The target is a phosphatase from Pseudomonadota.

Target sequence: MRKRWVHAAACSMVLAAAGFSSASVAQQEADLLNYVVASDRLHTSGQPDSEQLLALPDQGFDLVINLATPTSPNSIPDEGRLVTEGGASYVNIPVDWRAPTYEDFQFFSGILNQSSHDRVLVHCMLNYRASLFTFLYRTVHQGVAPEEAYEAVAAVWEPEDQWLEFGHMVLGRHGIDYRLP

Starting nanobody, numbered sequentially like the target rather than by an antibody scheme: QVQLVESGGGSVQAGGSLRLSCAASGSISRFILLAWFRQAPGKGREGVAVIVGRRNYRDAVKGRFTISQDNAKNTLYLQMNSLKPEDTAMYYCAAADDGGTSNDIFDPANYDYWGQGTQVTVSS

Folding the sequences together gives this model.
């Protein structure tokens, strides 16, 4: 009498992992970490890996703005080279997680205001800084209603502490009366 | 200020399973890095699993260990299956709420908060 052993049931573990990874609508389109489409021009994510960085120009990105620091745990040391080899422009504005500044926002806005780039990826470590900076830019410089612009932040995280203070400081300097949730 | 406390360690035979828990005294959702490290006698702390948006594993534990978090319970977990004698170590929960100082997610230098550890012993 032959004992029959069923093949390994790896399918069930794959399905469970897939179920948890599908929380964000935007994540599926680019397979970028915590990916969000804030507008046709402005896309946000967490840190892309090396293969994703090389592929960004084929996905229509012509500018990458990295708001993480060079010592960020998931940073790619050669990111600038990989992006430019792929055919896009690269800017790093290292925003300190503990102490974002108005000058960080001014530099970010200056790049976007003077740029003719059609599709921009703004990223950091987890899309926390990137989503918030993009919200502030759209509200302050593009006239988007804060409630509408904030949807892209809410898809990723709930800012607390210094990030609430920073968001309100930037909006307040520009005469925008909006309280982040 | 955040306190991390591990539990669930113990002794098992090779091939067995254990589930480690790490209870945080405050909100775990504020951390941008959550990790399990281990330290065998006479060796340095070695990162084995990290959450930084996604779950990341050292090659030696891929497919056997699963890191997860429950934000409502402020708890980090490590499910360890198919345990080997080489997995014998003190296991530590670690966390960070800043952007880190090293571009290696398994580098202990990136973690500011540490538990006191729980022993895992795997006999052959």
């Amino acid at each position: 009498m032959r004992k029959r052993w069923v093949h390994a049931a790896a399918c069930s573990m794959v399905l469970a992992a897939a179920g948890f990874s599908s929380a964000s609508v935007a994540q599926q389109e680019a397979d970028l970490l915590n990916y969000v489409v804030a507008s046709d021009r402005l896309h946000t994510s967490g840190q892309p890996d090396s293969e994703q960085l090389l592929a960004l120009p084929d996905q229509g990105f012509d500018l990458v703005i990295n708001l993480a620091t060079p010592t960020s745990p998931n940073s790619i040391p050669d990111e600038g080279r990989l992006v430019t080899e792929g055919g896009a422009s690269y800017v790093n504005i290292p925003v300190d997680w503990r102490a974002p500044t108005y000058e960080d926002f001014q530099f970010f806005s200056g790049i976007l205001n003077q740029s003719s780039h059609d599709r921009v990826l703004v990223h950091c470590m987890l899309n926390y800084r990137a989503s918030l900076f993009t919200f502030l830019y759209r509200t302050v410089h593009q006239g988007v209603a804060p409630e509408e612009a904030y949807e892209a932040v809410a898809a990723v995280w709930e800012p607390e502490d210094q990030w609430l203070e920073f968001g309100h400081m930037v909006l307040g300097r520009h005469g925008i009366d909006y309280r982040l949730p | 200020q955040v306190q991390l406390v591990e539990s669930g360690g113990g002794s098992v035979q090779a091939g067995g399973s254990l589930r480690l828990s790490c209870a945080a005294s405050g909100s775990i959702s504020r951390f941008i890095l959550l990790a399990w490290f281990r330290q065998a006698p006479g060796k340095g702390r070695e990162g084995v699993a990290v959450i930084v948006g996604r779950r990341n594993y050292r090659d030696a534990v891929k497919g056997r260990f699963t890191i997860s978090q429950d934000n409502a319970k402020n708890t980090l977990y490590l499910q360890m299956n198919s345990l080997k004698p080489e997995d014998t170590a003190m296991y530590y929960c670690a966390a960070a709420d800043d952007g880190g100082t090293s571009n290696d997610i398994f580098d202990p230098a990136n973690y500011d908060y540490w538990g006191q550890g729980t022993q895992v012993t795997v006999s052959s």

All structures and effects on binding described here are computed estimates, untested by experiment.

In terms of predicted binding, is a binder with G53R, R54D and D97E an improvement or a regression over the starting design, our first reference?

Prediction: A large regression, with no reliable binding pose. In the reference, CDR2's Gly53 grazes target Leu33 and Leu126, while Arg54 hydrogen-bonds to the backbone of target Asp31 and packs against target Leu33. CDR3's Asp97 makes a backbone hydrogen bond to target Trp97. Crowding at 53 or charge reversal at 54 could be responsible, but the three substitutions cannot be separated.

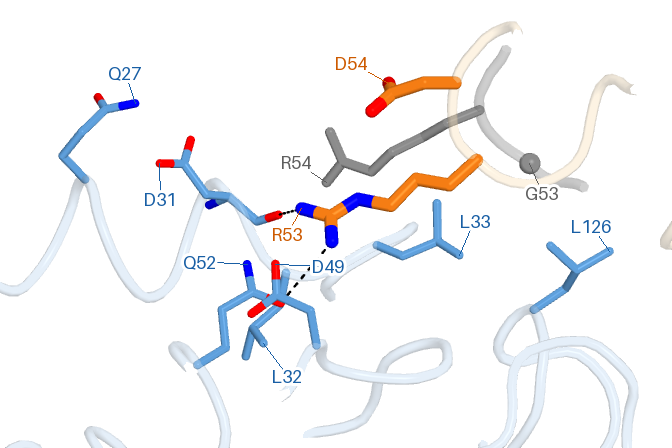
G53R and R54D near target Asp31, Leu33 and Leu126, with old side chains gray, new ones orange and target residues blue. Dashes in these pictures mark polar contacts in a single prediction; the text goes by what most predictions agree on, which may be fewer bonds.

If the binder carried R54Y alone, would its modeled binding get stronger?

Prediction: No, it would weaken sharply, leaving no dependable pose. Tyrosine could still cover target Leu33, but its rigid ring is probably a poor stand-in for the flexible, charged arginine that reaches the backbone of target Asp31.

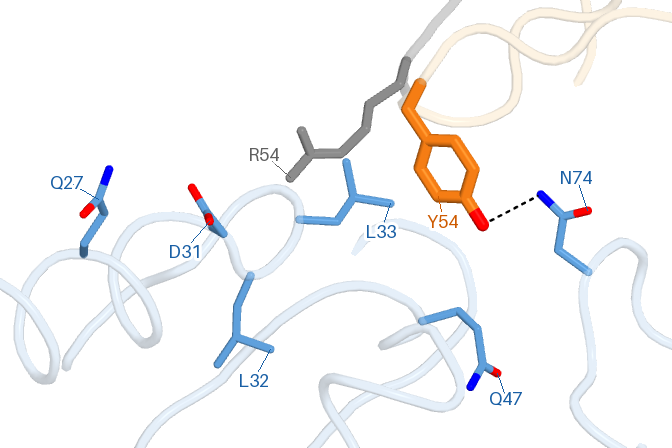
R54Y near target Asp31, Leu32 and Leu33.

True or false: a variant with R30K and G99S is predicted to bind less tightly than the reference.

Prediction: False; it binds more tightly and becomes the reference. Neither arginine nor lysine at CDR1 position 30 holds a steady contact here. In CDR3, Gly99 only brushed the target, whereas Ser99 hydrogen-bonds to and packs against target Arg98. Binder Asp98 leaves Arg98 for target Ser72 and Met125, and binder Asp97 trades its hydrogen bond with Trp97 for packing. Serine looks the likelier contributor, though this trial does not isolate it.

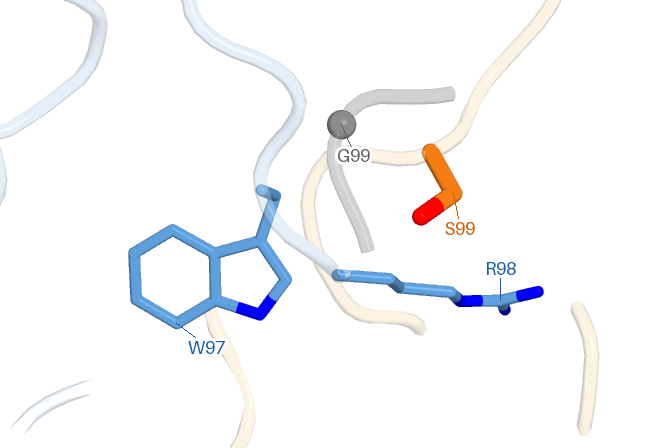
G99S beside target Trp97 and Arg98.

With Lys30 and Ser99 in place, is R54Y a predicted improvement or regression?

Prediction: A large regression. This time there is a pose to read: Tyr54 still rests on target Leu33 but loses the hydrogen bond to Asp31. In CDR3, binder Asn103 loses its hydrogen bonds to target Pro70, Ser72 and Ser75, while binder Ser102 gains a backbone bond to Thr71. Packing alone seems insufficient at 54.

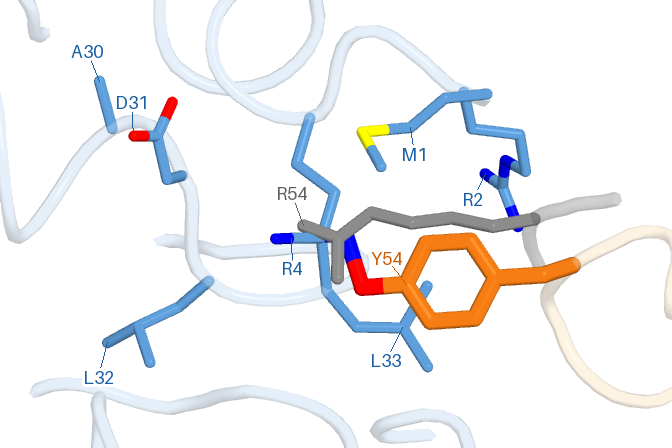
R54Y near target Ala30, Asp31 and Leu33.

Would R54N strengthen the binder's modeled hold on the target?

Prediction: No, it would weaken it. Asn54 makes no hydrogen bond to target Asp31 and only skims target Leu33. Asparagine can donate hydrogen bonds, but it is probably too short to do either of arginine's jobs.

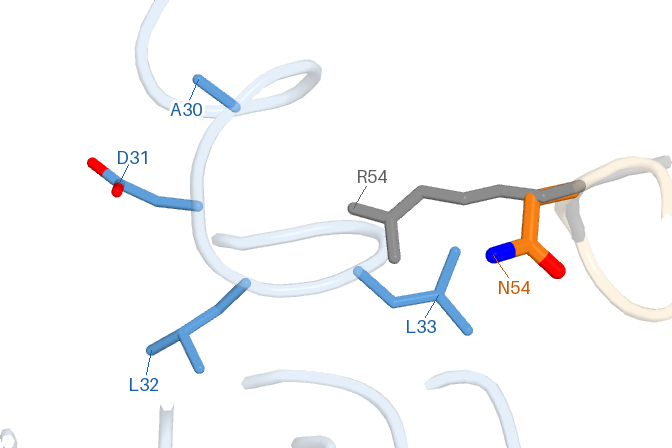
R54N near target Asp31 and Leu33.

True or false: combining L33K, R54H and S99G loosens predicted binding.

Prediction: True, and greatly; no convincing pose emerges. Lysine puts a charge where CDR1's Leu33 lay against nonpolar target Pro73 and Met125. Histidine lacks the reach of Arg54, and glycine removes the side chain that engaged target Arg98. Any of these could contribute.

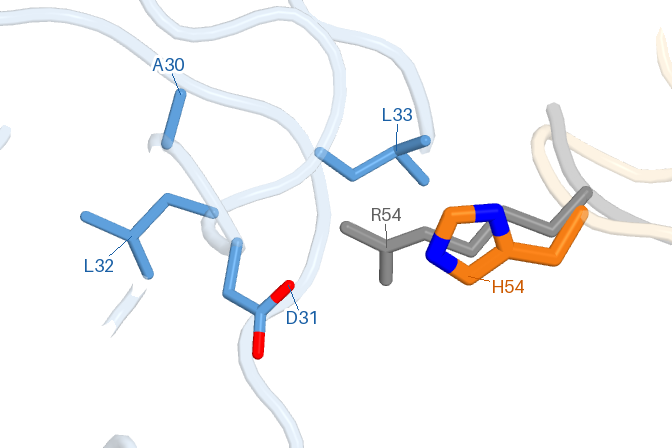
R54H near target Asp31 and Leu33, with the variant laid onto the reference's pose.

Does D104Y, in CDR3, improve or worsen predicted binding?

Prediction: It improves it, and the variant becomes the reference. Asp104 shared a backbone-to-backbone hydrogen bond with target Pro73, which Tyr104 hardly contacts, so the local change does not explain the gain. Elsewhere, binder Val52 picks up target Asn74, Asp97 regains its backbone bond to target Trp97, and Asp98 shifts from target Ser72 and Met125 back to Arg98. The benefit may be indirect.

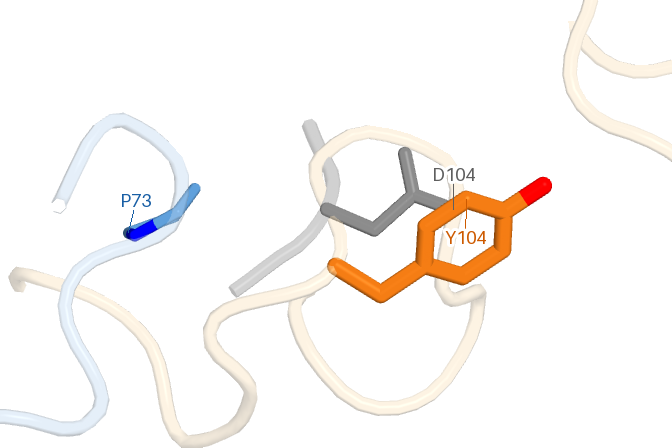
D104Y beside target Pro73.

If the binder now carried S99G by itself, would modeled binding get stronger?

Prediction: No, it would weaken instead. In the current reference, Ser99 packs against target Trp97 and Met125, whereas glycine only grazes them and the Thr71 to Pro73 stretch. This isolates a benefit of serine. Because its partners vary between models, it may help by filling space or steadying CDR3 more than through one particular bond.

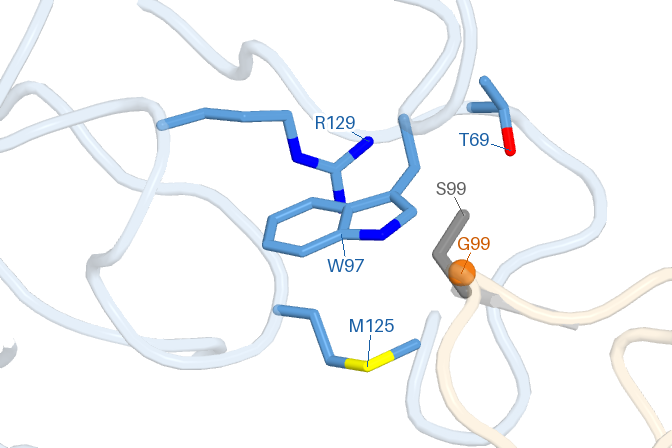
S99G near target Trp97 and Met125.

True or false: the I32V variant is expected to bind less tightly than the reference.

Prediction: True, far less tightly. CDR1's Ile32 lies against target Trp97, Met125 and Leu126. Valine, one carbon smaller, keeps the latter two but loses the tryptophan. Binder Asp97 also loses its backbone bond to Trp97, and Ser99 comes off Met125. This hydrophobic patch apparently needs a side chain that spans it.

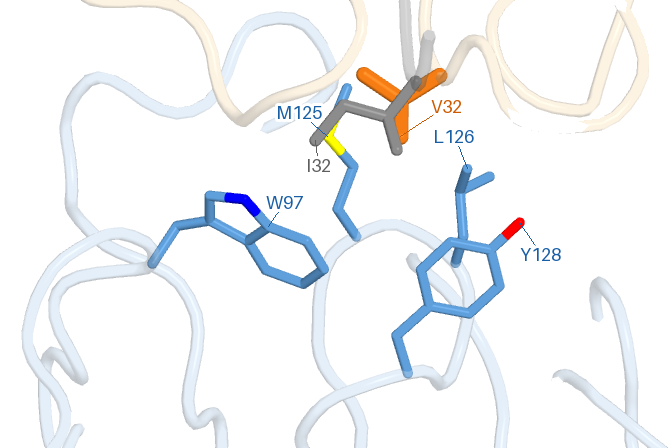
I32V among target Trp97, Met125, Leu126 and Tyr128.

At the same position, is I32M an improvement or a regression in predicted binding?

Prediction: An improvement, and it is carried forward. Met32 keeps all three of isoleucine's partners and adds target Tyr128. Its longer, unbranched chain plausibly fills the patch better, consistent with the valine result. Binder Asp98 again moves from target Arg98 to Ser72, and Asp97 exchanges its bond with Trp97 for packing.

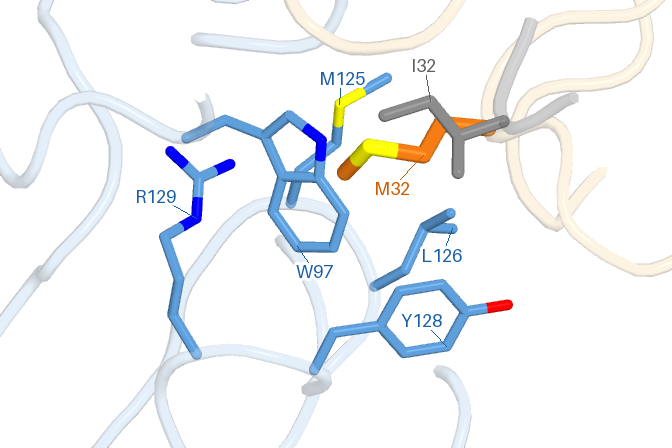
I32M among target Trp97, Met125, Leu126 and Tyr128.

Would K30T, S102L and I105F together make modeled binding stronger?

Prediction: No, it would be much weaker, with no trustworthy pose. In this reference, binder Lys30 forms a salt bridge with target Glu160, which threonine cannot supply. In CDR3, Ser102 pairs its backbone with target Thr71, and Ile105 packs against target Pro73 and Asn74. Bulkier residues might crowd that loop, but no single substitution can be blamed.

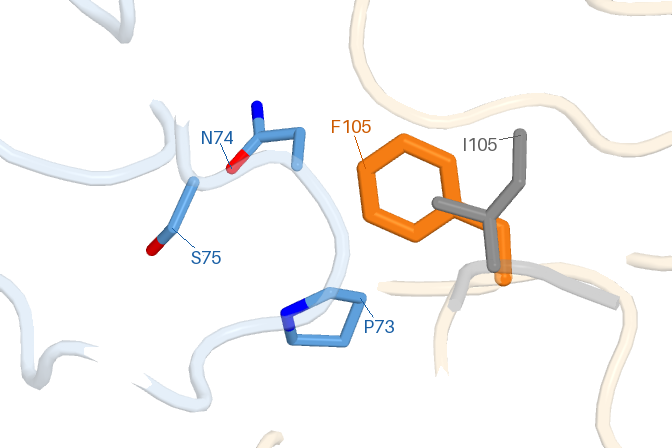
I105F near target Pro73, Asn74 and Ser75, with the variant laid onto the reference's pose.

True or false: S102K on its own lowers predicted affinity.

Prediction: True, by a wide margin, and the model finds no reliable pose. Lysine could in principle keep the backbone hydrogen bond to target Thr71, so that contact does not explain the loss. A small side chain may be needed for CDR3 to settle here, which would also fit the variant containing Leu102.

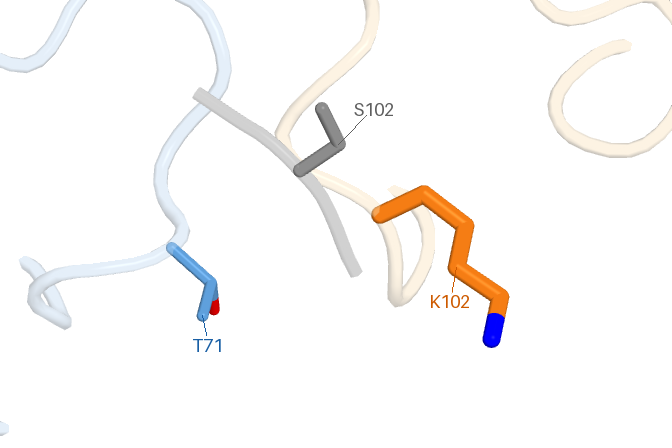
S102K beside target Thr71.

Is a variant with L33A, G53Y and S99N predicted to be an improvement or a regression?

Prediction: A large regression, without a credible pose. Alanine trims the side chain that lay on target Pro73 and Met125. Tyrosine adds a ring where glycine skimmed target Leu33 and Leu126, and asparagine enlarges Ser99, which now only brushes target Arg98. Both variants with a bulky residue at 53 fare badly, suggesting limited room, though neither changes that position alone.

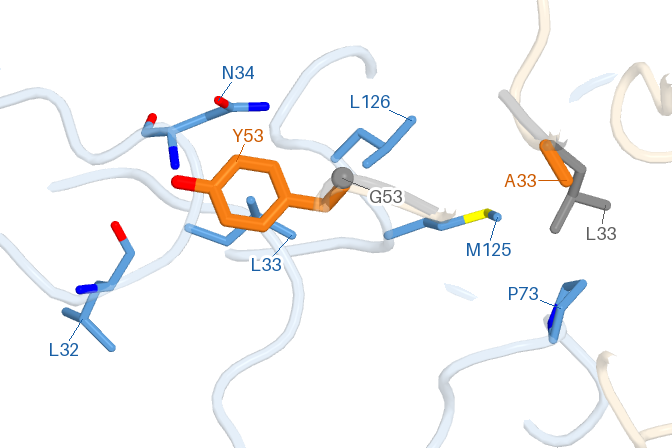
G53Y and L33A near target Leu33, Pro73, Met125 and Leu126, with the variant laid onto the reference's pose.

If the binder carried L33I, A96G and Y104D, would its expected binding get stronger?

Prediction: Yes, it would, and all three enter the reference. Binder Ile33 stays on target Pro73 but gives up Met125. CDR3 position 96 has no steady contact as alanine or glycine, and the restored Asp104 touches Pro73 as lightly as tyrosine did. These contacts do not explain the gain or single out a substitution, but Tyr104 is evidently dispensable in this setting.

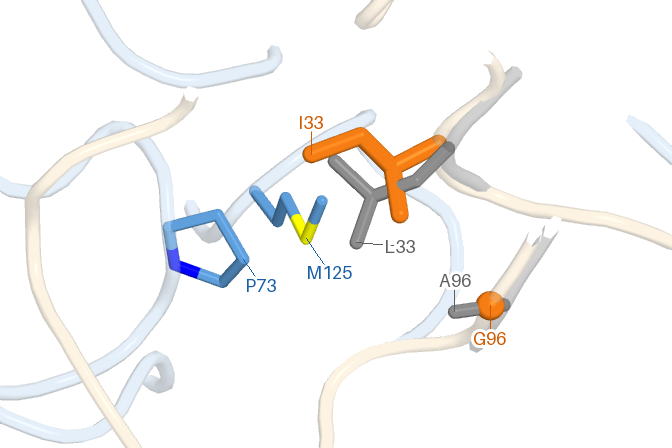
L33I and A96G with target Pro73 and Met125.

True or false: with D98N, N103T and I105M in CDR3, predicted binding is weaker than the reference's.

Prediction: True, it is weaker. Binder Asp98 hydrogen-bonded to target Ser72, formed a salt bridge with Arg129, and packed against Ser72, Pro73, Trp97 and Met125. Neutral Asn98 merely grazes target Trp97 and Arg98. Thr103 preserves packing on target Thr71, Met105 keeps Pro73 but loses Asn74, and binder Asp97 stops packing on Trp97. The lost charge is the likeliest cause, though it is not isolated.

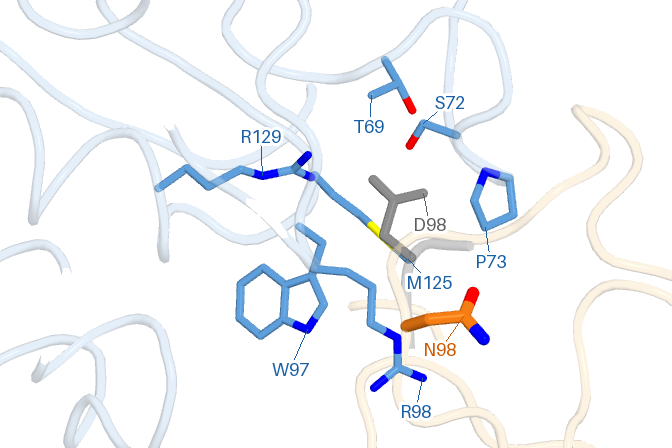
D98N near target Ser72, Trp97, Arg98 and Arg129.

The best design overall is the one made by L33I, A96G and Y104D, which also retains R30K, I32M and G99S. It has a confidently modeled interface and is predicted to bind far better than the start.

Final sequence: QVQLVESGGGSVQAGGSLRLSCAASGSISKFMILAWFRQAPGKGREGVAVIVGRRNYRDAVKGRFTISQDNAKNTLYLQMNSLKPEDTAMYYCAAGDDSGTSNDIFDPANYDYWGQGTQVTVSS

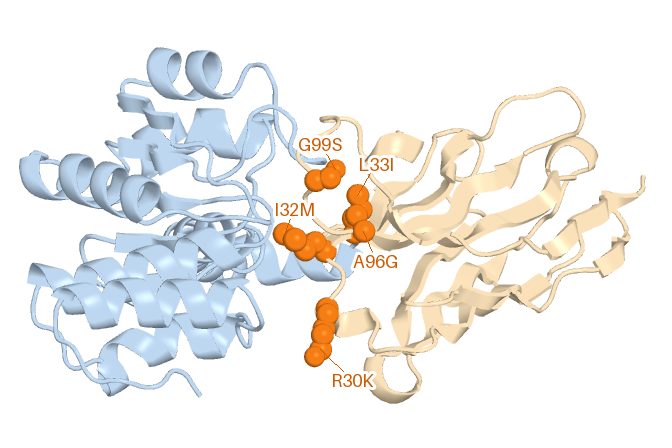
The final complex, with the target pale blue, the binder pale orange and side chains that differ from the start as orange spheres.

Against this target, the predictions favor a long hydrophobic side chain at binder position 32, best of those tried methionine, spanning target Trp97, Met125, Leu126 and Tyr128. They favor arginine at 54, which reaches the backbone of target Asp31 while covering target Leu33. The best model also sets binder Ile33, Ile105 and Asn110 against target Pro73, and binder Val52 against Asn74 and Met125.

In CDR3, the predictions favor serine at 99 and 102, with the backbones of Gly100 and Ser102 bonding to target Thr71. Acidic residues appear to suit the nearby arginines: binder Asp98 pairs with target Arg129, and binder Asp97 and Asp112 with target Arg98.

The clearest things to avoid are shrinking position 32, replacing Arg54, and placing glycine at 99 or lysine at 102. Bulk at 53, lysine or alanine at 33, and a neutral residue at 98 also look unfavorable, though they appear only in combination with other substitutions.